A binder for this site on a bacterial DUF2489 domain-containing protein had two kinds of chemistry to satisfy at once. Exposed aromatic rings, which offer nonpolar surface to cover, lay among acidic side chains, which are costly to take out of water without a polar partner.

Target sequence: MSDDAIKLATKLLESDEDYLDNVIGLWRIGNNKYEQCWDTEFHVFGVIESDTDHLPLKHVRANCSPEFLAKVDKELAETIEFYRAEVISACNTILNQLKNV

Starting design, a 71-residue minibinder: LDVANISYTTGGYFKVVAAVRRAGERRGDDPAEVAAVLQRVRELFRRLIADPNDEEARRELRELLEDFFGR

Backbone model:
């Protein structure tokens, strides 16, 4: 559990590769750690999950046309920038908490 | 977002947060004003998840969101 959160938060800080999959991974970890996550360091990942439930995850993309993927990736890029500061803050909080354990 | 048909669950809360954030960004609202709305949304959802029969909180949330989205 803790090692997975460290890996996912680090990935989000280092690159935008697999962004949605990494966000959803952190959201799931938060839901397992807390009975209710919305006042926690995992809050922004729940917001992003709800805001992006129409975008394809990595394993779905293989079934998408190139034109659809171009449209989706533009929307994804805009969404990443929209939440960037908050995601960075949340990831740093998670790493500081877990590295000090 | 259908204000008349909000689910008073954690998932419903996040749907509302995302909708408010997106509307505020599209309209160019003052970030401090959007943050105040979101804080009140969080407080009201806490009450409604703890007690779905809290009619005061339900009415206040509906009024808050109708006012915000009707701007």
């Amino acid at each position: 559990m803790s090692d997975d959160a460290i890996k996912l938060a680090t990935k989000l800080l280092e690159s935008d590769e697999d962004y949605l999959d990494n966000v959803i991974g952190l959201w799931r970890i938060g839901n397992n750690k807390y009975e209710q996550c919305w006042d926690t360091e995992f809050h922004v990942f729940g917001v992003i999950e709800s805001d992006t439930d129409h975008l394809p995850l990595k394993h779905v993309r293989a079934n998408c046309s190139p034109e659809f993927l171009a449209k989706v990736d533009k929307e994804l890029a805009e969404t990443i920038e929209f939440y960037r500061a908050e995601v960075i803050s949340a990831c740093n909080t998670i790493l500081n908490q877990l590295k000090n354990v | 977002l259908d204000v008349a048909n909000i689910s008073y669950t954690t998932g419903g809360y996040f749907k509302v947060v995302a909708a408010v954030r997106r509307a505020g960004e599209r309209r160019g609202d003052d970030p401090a004003e959007v943050a105040a709305v979101l804080q009140r949304v969080r407080e009201l959802f806490r009450r409604l998840i703890a007690d779905p029969n809290d009619e005061e909180a339900r009415r206040e949330l509906r009024e808050l969101l109708e006012d915000f989205f009707g701007r």

All structures and shifts in binding described here were computed by a model that assessed predicted interfaces, and none was measured.

In the starting design, binder helix 1 ran from Tyr13 and Phe14, beside target Trp38 and His43, to Arg21, Arg22 and Glu25, around target Phe82. Helix 2 met the target loop bearing Trp38 and Asp39. Each candidate was built on the best design so far and compared with it, and its changes were carried forward only if predicted binding improved.

The first candidate combined E25I and F45M, replacing a glutamate that rested against target Phe82 and a phenylalanine that lay on target Trp38. It was predicted to bind more weakly. Both new side chains kept the same aromatic partners, so the contacts did not explain the decline or show which change caused it.

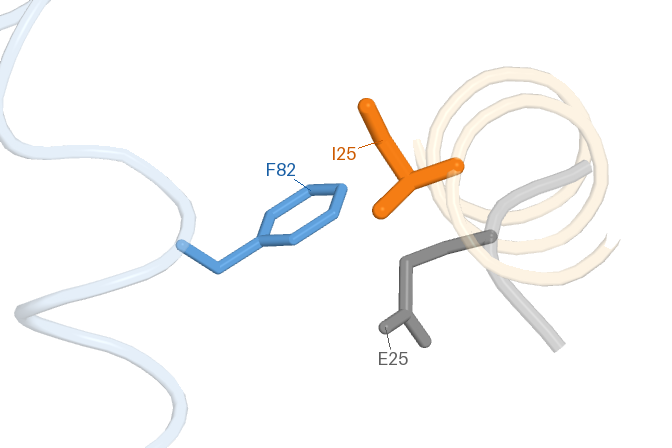
E25I beside target Phe82, with the old side chain in gray, the new one in orange and the target in blue. Dashes in these pictures mark polar contacts in a single prediction; only those that persist from model to model count as bonds in the text.

Y13Q, R21K and R22E came together. Binder Tyr13 had touched target Trp38 and hydrogen-bonded to His43. Both arginines had lain against target Phe82, with Arg21 paired to target Glu86 and Arg22 bonded to target Asp51 and Thr79. The set was predicted to be strongly deleterious, and the binder could not be placed reliably. Repulsion between the new glutamate and target Asp51 was one plausible cause among several.

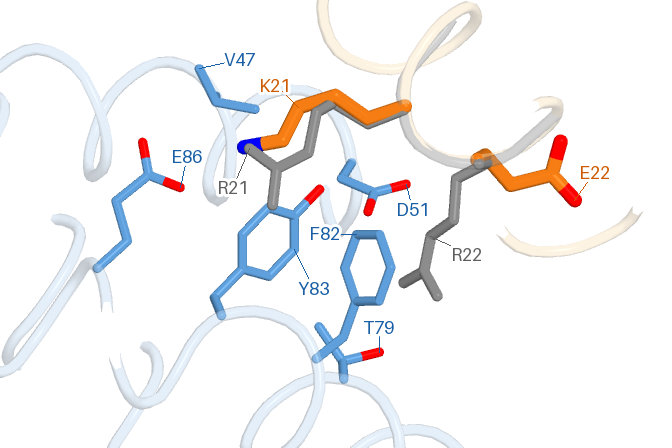
R21K and R22E, laid onto the earlier design's pose, with target Val47, Asp51, Thr79, Phe82, Tyr83 and Glu86.

Another candidate paired R22E with A18V, altering both the arginine salt-bridged to target Asp51 and the alanine packed against it. Predicted binding was much weaker, and no dependable complex emerged. The branched valine may have crowded the aspartate, while the glutamate would have confronted it with a like charge.

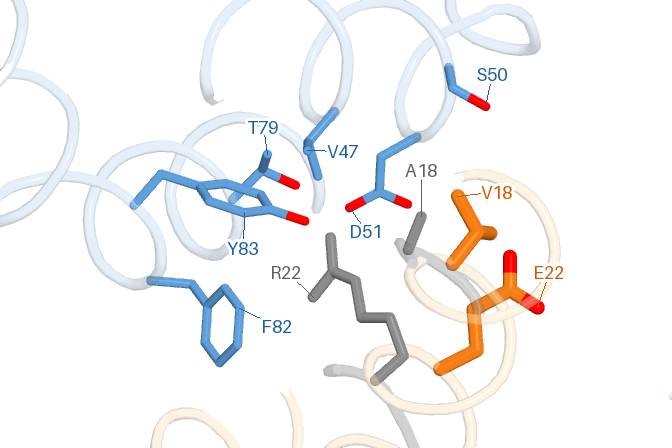
R22E and A18V near target Val47, Ser50, Asp51, Thr79, Phe82 and Tyr83.

A18G removed the methyl group touching target Asp51, while F45L replaced a ring touching target Trp38. This candidate was predicted to bind far more weakly, and its position on the target was uncertain. Glycine tends to destabilize helices, and leucine offers less flat surface than phenylalanine, so either change could have contributed.

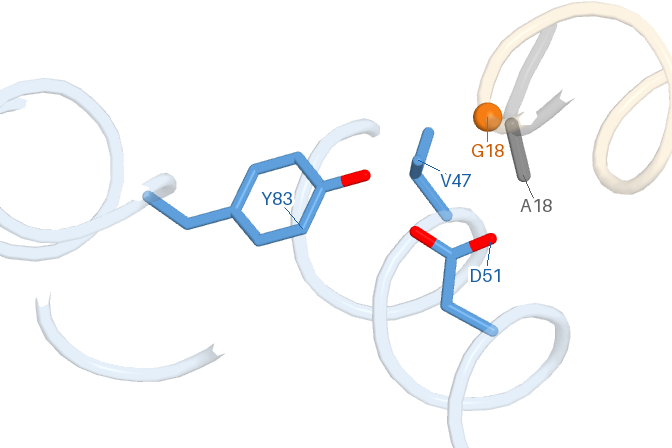
A18G with target Val47, Asp51 and Tyr83.

D2N altered a binder loop residue with no steady target contact, and F14Y added a hydroxyl to a ring nestled among target Trp27, Trp38, His43, Gly46 and Val47. The pair was predicted to be beneficial and was carried forward. The tyrosine kept the contacts with Trp38, Gly46 and Val47 but gave up the others, and the backbone of binder Lys15 gained a hydrogen bond to target Ser50. Helix 1 may have settled more favorably, although the two changes were not tested separately.

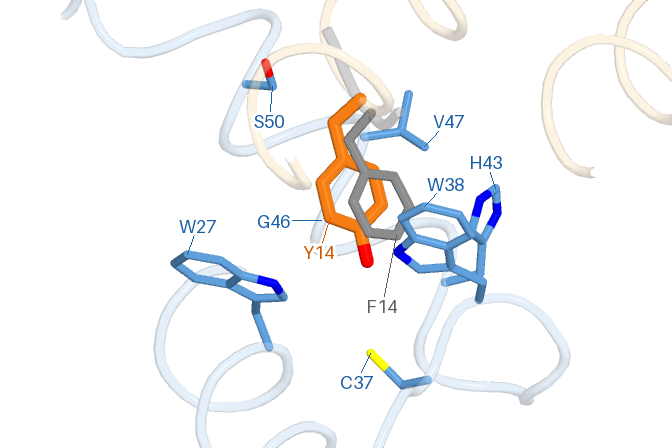
F14Y among target Trp27, Cys37, Trp38, His43, Gly46, Val47 and Ser50.

K15L and A18F were applied next. The lysine had hydrogen-bonded to target Ser50 and formed a salt bridge with Asp53, and the alanine had sat against target Asp51. The combination was predicted to be highly deleterious, leaving no trustworthy binding geometry. Leucine could not supply the salt bridge, and a phenyl ring probably exceeded the space that alanine had occupied.

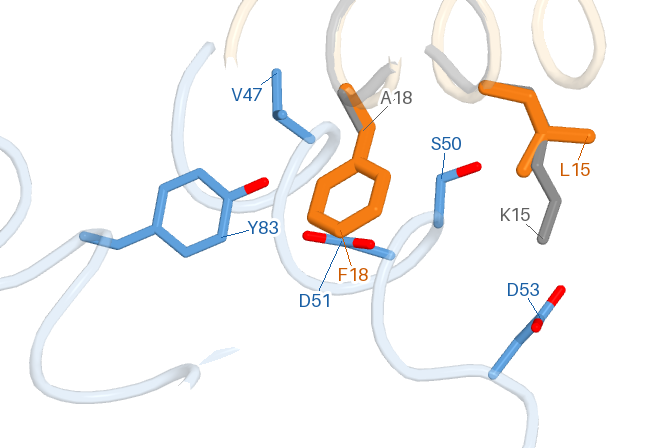
K15L and A18F, laid onto the earlier design's pose, with target Val47, Ser50, Asp51, Asp53 and Tyr83.

E25A alone shortened the glutamate that lay against target Phe82. The candidate was predicted to bind more tightly and became the best design so far. Alanine still reached the ring, so that contact needed no carboxylate. The gain may have come from removing a negative charge near an acidic surface, or from alanine's strong preference for helices.

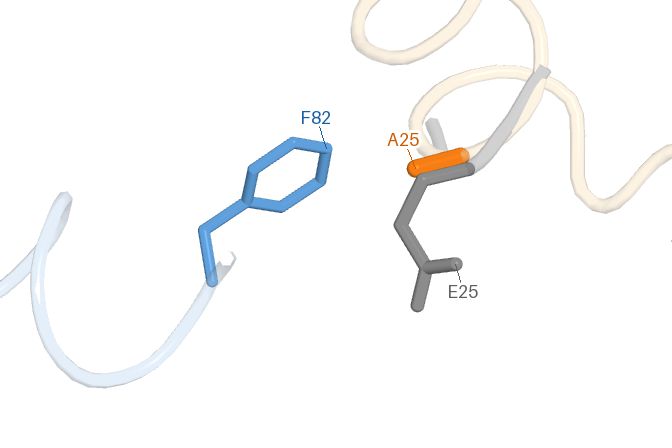
E25A beside target Phe82.

R46G removed a helix 2 side chain that had leaned on target Trp38 and paired with Asp39. This change was predicted to be deleterious. Glycine only grazed the tryptophan and formed no salt bridge, and binder Arg42 also lost its packing against that ring. Arginine likely suited position 46 because its long chain could cover an aromatic surface while its charged tip met the adjacent acid.

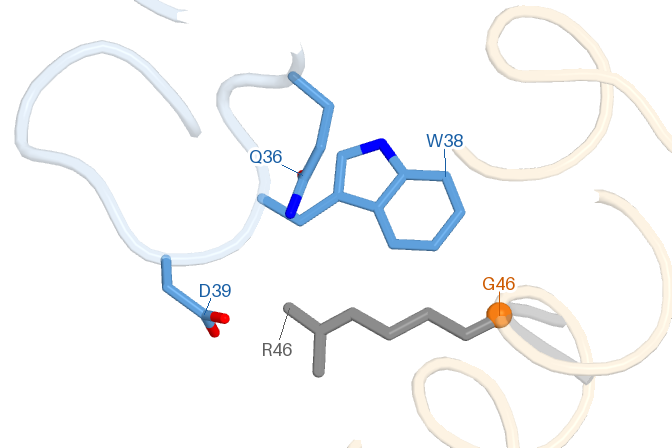
R46G with target Gln36, Trp38 and Asp39.

R21K, R22W and R46K exchanged three arginines at once. On the target, the first had contacted Phe82, Tyr83 and Glu86, the second Asp51, Glu78, Thr79 and Phe82, and the third Trp38 and Asp39. The candidate was predicted to bind much more weakly. Both lysines preserved their salt bridges, but the tryptophan could not pair ionically with target Asp51 and Glu78, although it hydrogen-bonded to Asp51 and Tyr83. Hydrogen bonds from binder Tyr13 and the Lys15 backbone also disappeared. The lost charge at position 22 was a likely contributor, perhaps compounded by a shift of the helix.

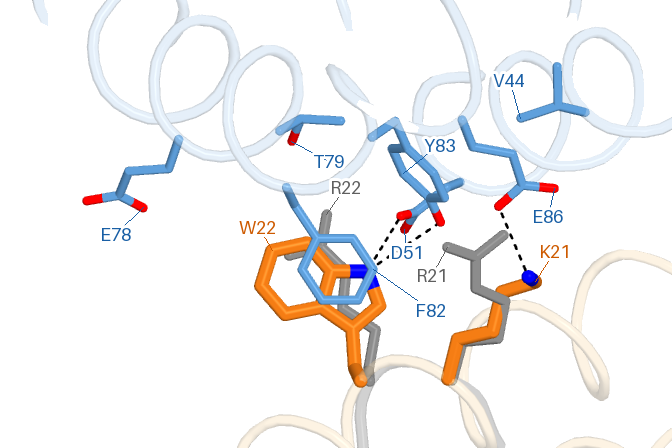
R22W and R21K with target Val44, Asp51, Glu78, Thr79, Phe82, Tyr83 and Glu86.

K15R substituted the lysine that engaged target Ser50 and Asp53. It was predicted to be neutral and was not retained. Arginine maintained the salt bridge and the hydrogen bond from the binder backbone, but not the bond to the serine's backbone. Either positive side chain therefore appeared adequate here.

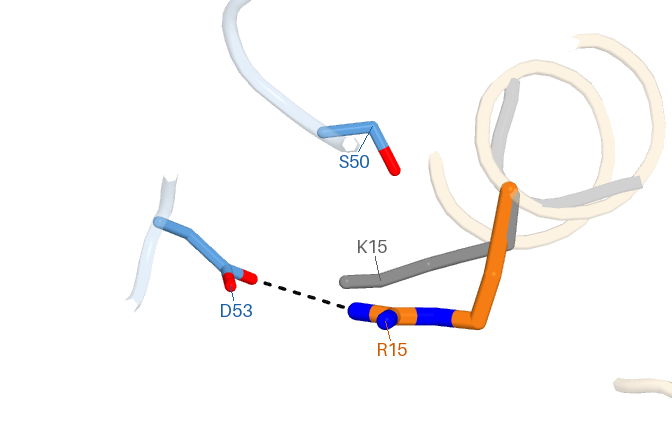
K15R with target Ser50 and Asp53.

R21M replaced the arginine that covered target Phe82 and Tyr83 and paired with Glu86. Predicted binding was about the same, so the arginine stayed. Methionine touched both rings without the salt bridge, and binder Tyr14 gained a hydrogen bond to target Trp38. This suggested that the charge at position 21 was dispensable as long as the side chain supplied nonpolar contact.

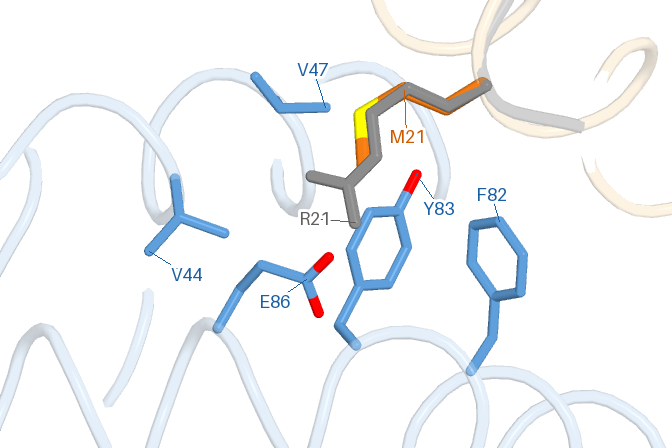
R21M with target Val44, Val47, Phe82, Tyr83 and Glu86.

Y13T, K15Q and R21Y together altered the tyrosine at target Trp38 and His43, the lysine at target Ser50 and Asp53, and the arginine at target Phe82, Tyr83 and Glu86. The candidate was predicted to bind far more weakly. Its placement was too uncertain to reveal new contacts, but losing the ring at position 13 along with two positive charges could have loosened much of helix 1.

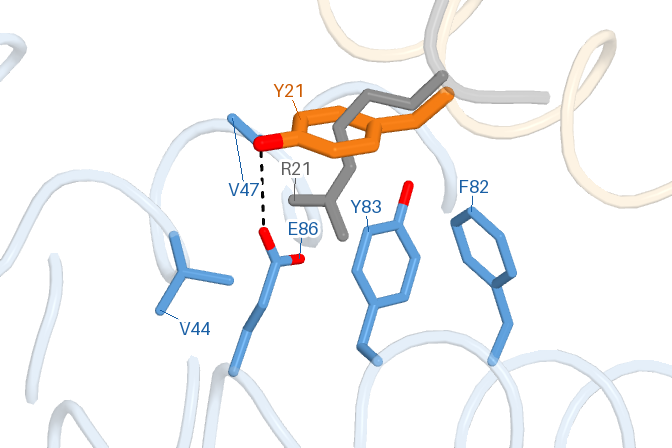
R21Y with target Val44, Val47, Phe82, Tyr83 and Glu86.

K15G, R21K and A25F changed the binder's salt-bridge partners for target Asp53 and Glu86, along with the alanine on target Phe82. Together they were predicted to be deleterious. Glycine kept the backbone hydrogen bond to target Ser50 but lost the salt bridge, whereas the new lysine still paired with Glu86 and the phenylalanine met Phe82. Binder Tyr13 also lost its hydrogen bond to target His43. These polar losses, or the flexibility of glycine, may have accounted for the result.

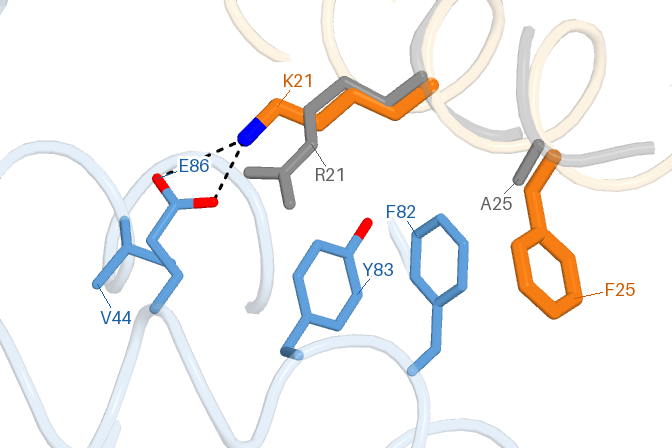
R21K and A25F with target Val44, Phe82, Tyr83 and Glu86.

K15N and A25T again replaced the lysine beside target Ser50 and Asp53 and the alanine beside target Phe82. Much weaker binding was predicted. Asparagine retained only the backbone hydrogen bond to the serine, and threonine still touched the ring. The missing salt bridge and two residues poorly suited to helices probably mattered, though the contacts did not explain why this candidate fared worse than the preceding one.

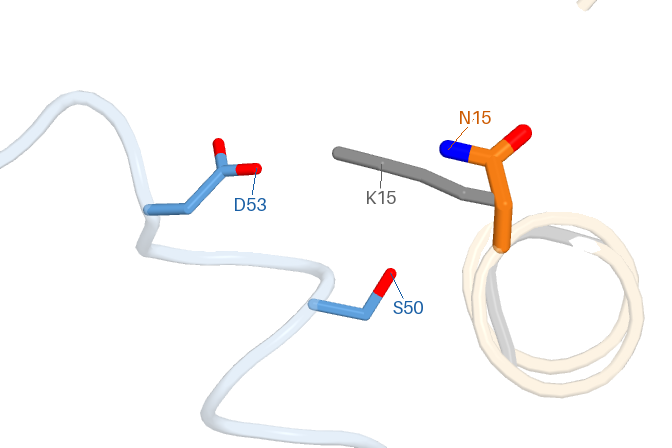
K15N with target Ser50 and Asp53.

T10E, R21L and R42K spanned both binder helices. On the target, the threonine had touched Trp38, the first arginine Phe82, Tyr83 and Glu86, and the second Trp38 and Asp39. This candidate was predicted to bind more tightly, and all three changes were kept. Binder Glu10 hydrogen-bonded to target Gln36 and Trp38, binder Lys42 added a bond to the Trp38 backbone while keeping the salt bridge, and binder Arg46 gained one to Gln36. The leucine touched only target Phe82. A richer polar network around the target loop was a plausible explanation, but no single change could be credited.

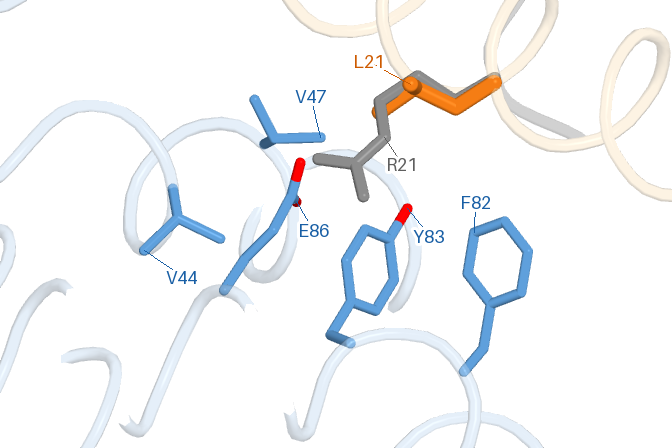
R21L with target Val44, Val47, Phe82, Tyr83 and Glu86.

Y13Q and R22L replaced the tyrosine contacting target Trp38 and His43 and the arginine contacting target Asp51, Glu78, Thr79 and Phe82. The pair was predicted to be severely deleterious, and the model settled on no reliable arrangement. Glutamine lacked the ring and leucine the charge, which may have weakened both ends of the interface together.

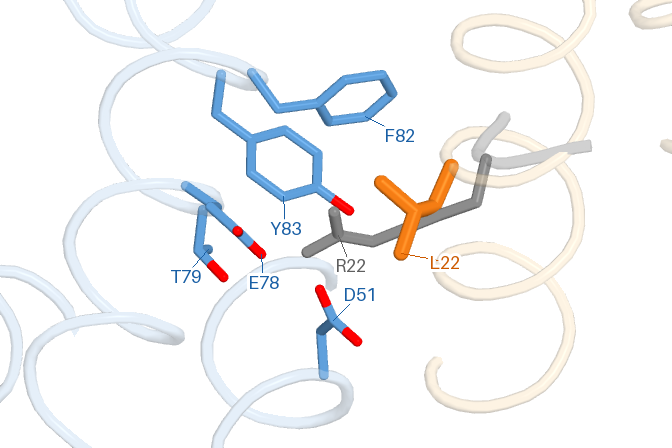
R22L with target Asp51, Glu78, Thr79, Phe82 and Tyr83.

Y13H changed only the tyrosine, which had packed against target Trp38 and His43 and hydrogen-bonded to the latter. The candidate was predicted to bind far more weakly. The new histidine touched Trp38 but no longer His43, and binder Glu10 and Tyr14 traded their Trp38 contacts for others nearby. The shorter ring apparently could not span both target residues, and its neighbors rearranged as a likely consequence.

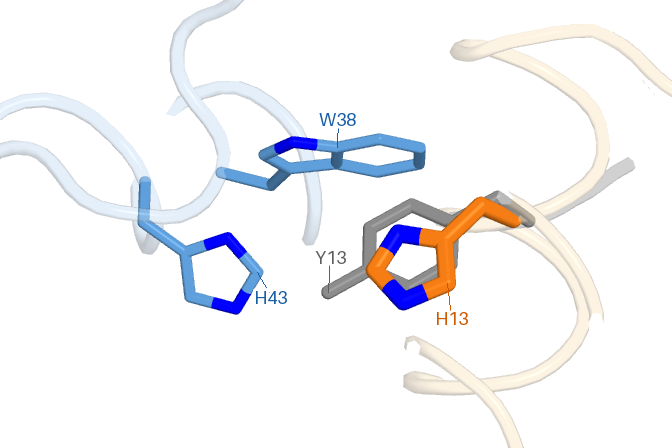
Y13H with target Trp38 and His43.

E10V and R22Q replaced the glutamate hydrogen-bonded to target Gln36 and Trp38 and the arginine bridging target Asp51 and Glu78. These changes were predicted to be strongly deleterious. Valine still lay on Trp38 but made no hydrogen bonds, while glutamine touched target Phe82 and hydrogen-bonded to Asp51 but formed no salt bridges. The remaining packing seemed unable to make up for the lost polar interactions.

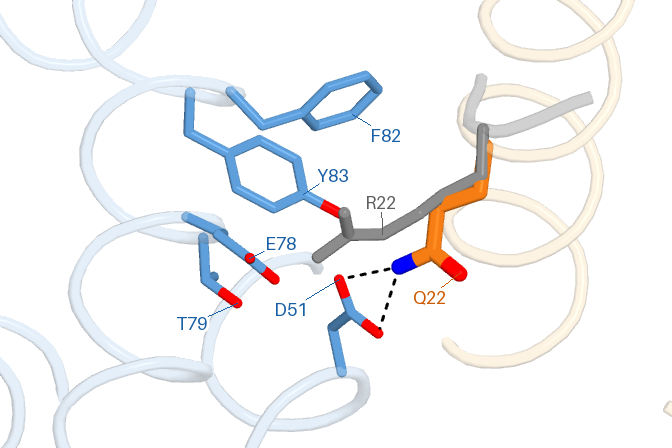
R22Q with target Asp51, Glu78, Thr79, Phe82 and Tyr83.

The best design overall carried D2N, T10E, F14Y, R21L, E25A and R42K. It was predicted to bind far more tightly than the starting design, and its interface was modelled with confidence.

Final sequence: LNVANISYTEGGYYKVVAAVLRAGARRGDDPAEVAAVLQRVKELFRRLIADPNDEEARRELRELLEDFFGR

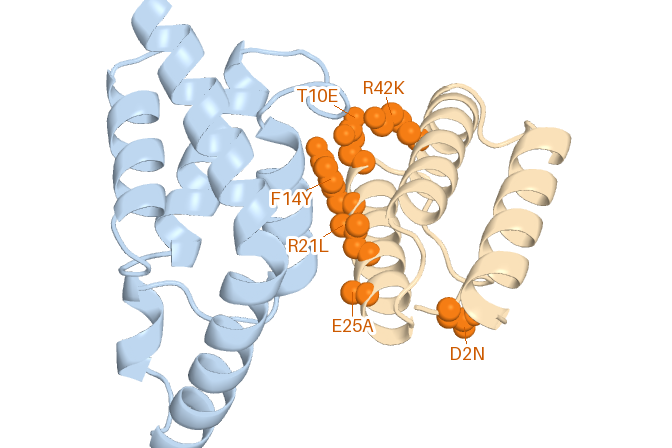
The whole final complex, with the target in pale blue, the binder in pale orange and side chains that differ from the start as orange spheres.

The predictions favored a binder that surrounded target Trp38 and satisfied the polar groups nearby. On helix 1, that meant Tyr13 reaching target His43, Tyr14 covering target Gly46 and Val47, and a hydrogen-bonding Glu10. On helix 2, it meant nonpolar Phe45 and Ile49, with long positive side chains at positions 42 and 46 for target Asp39. Toward the other end of the site, the preferred binder had lysine or arginine at 15 for target Asp53, Val17 against target Val47, alanine at 18 and 25, and arginine at 22 for target Asp51 and Glu78. Position 21 could be charged or neutral while covering target Phe82.

The clearest changes to avoid were shortening binder Tyr13 and removing the Arg46 side chain, each predicted to be deleterious on its own. The predictions also disfavored losing the positive charge at 15 or 22, replacing Ala18 and enlarging Ala25, although that evidence came only from combined changes.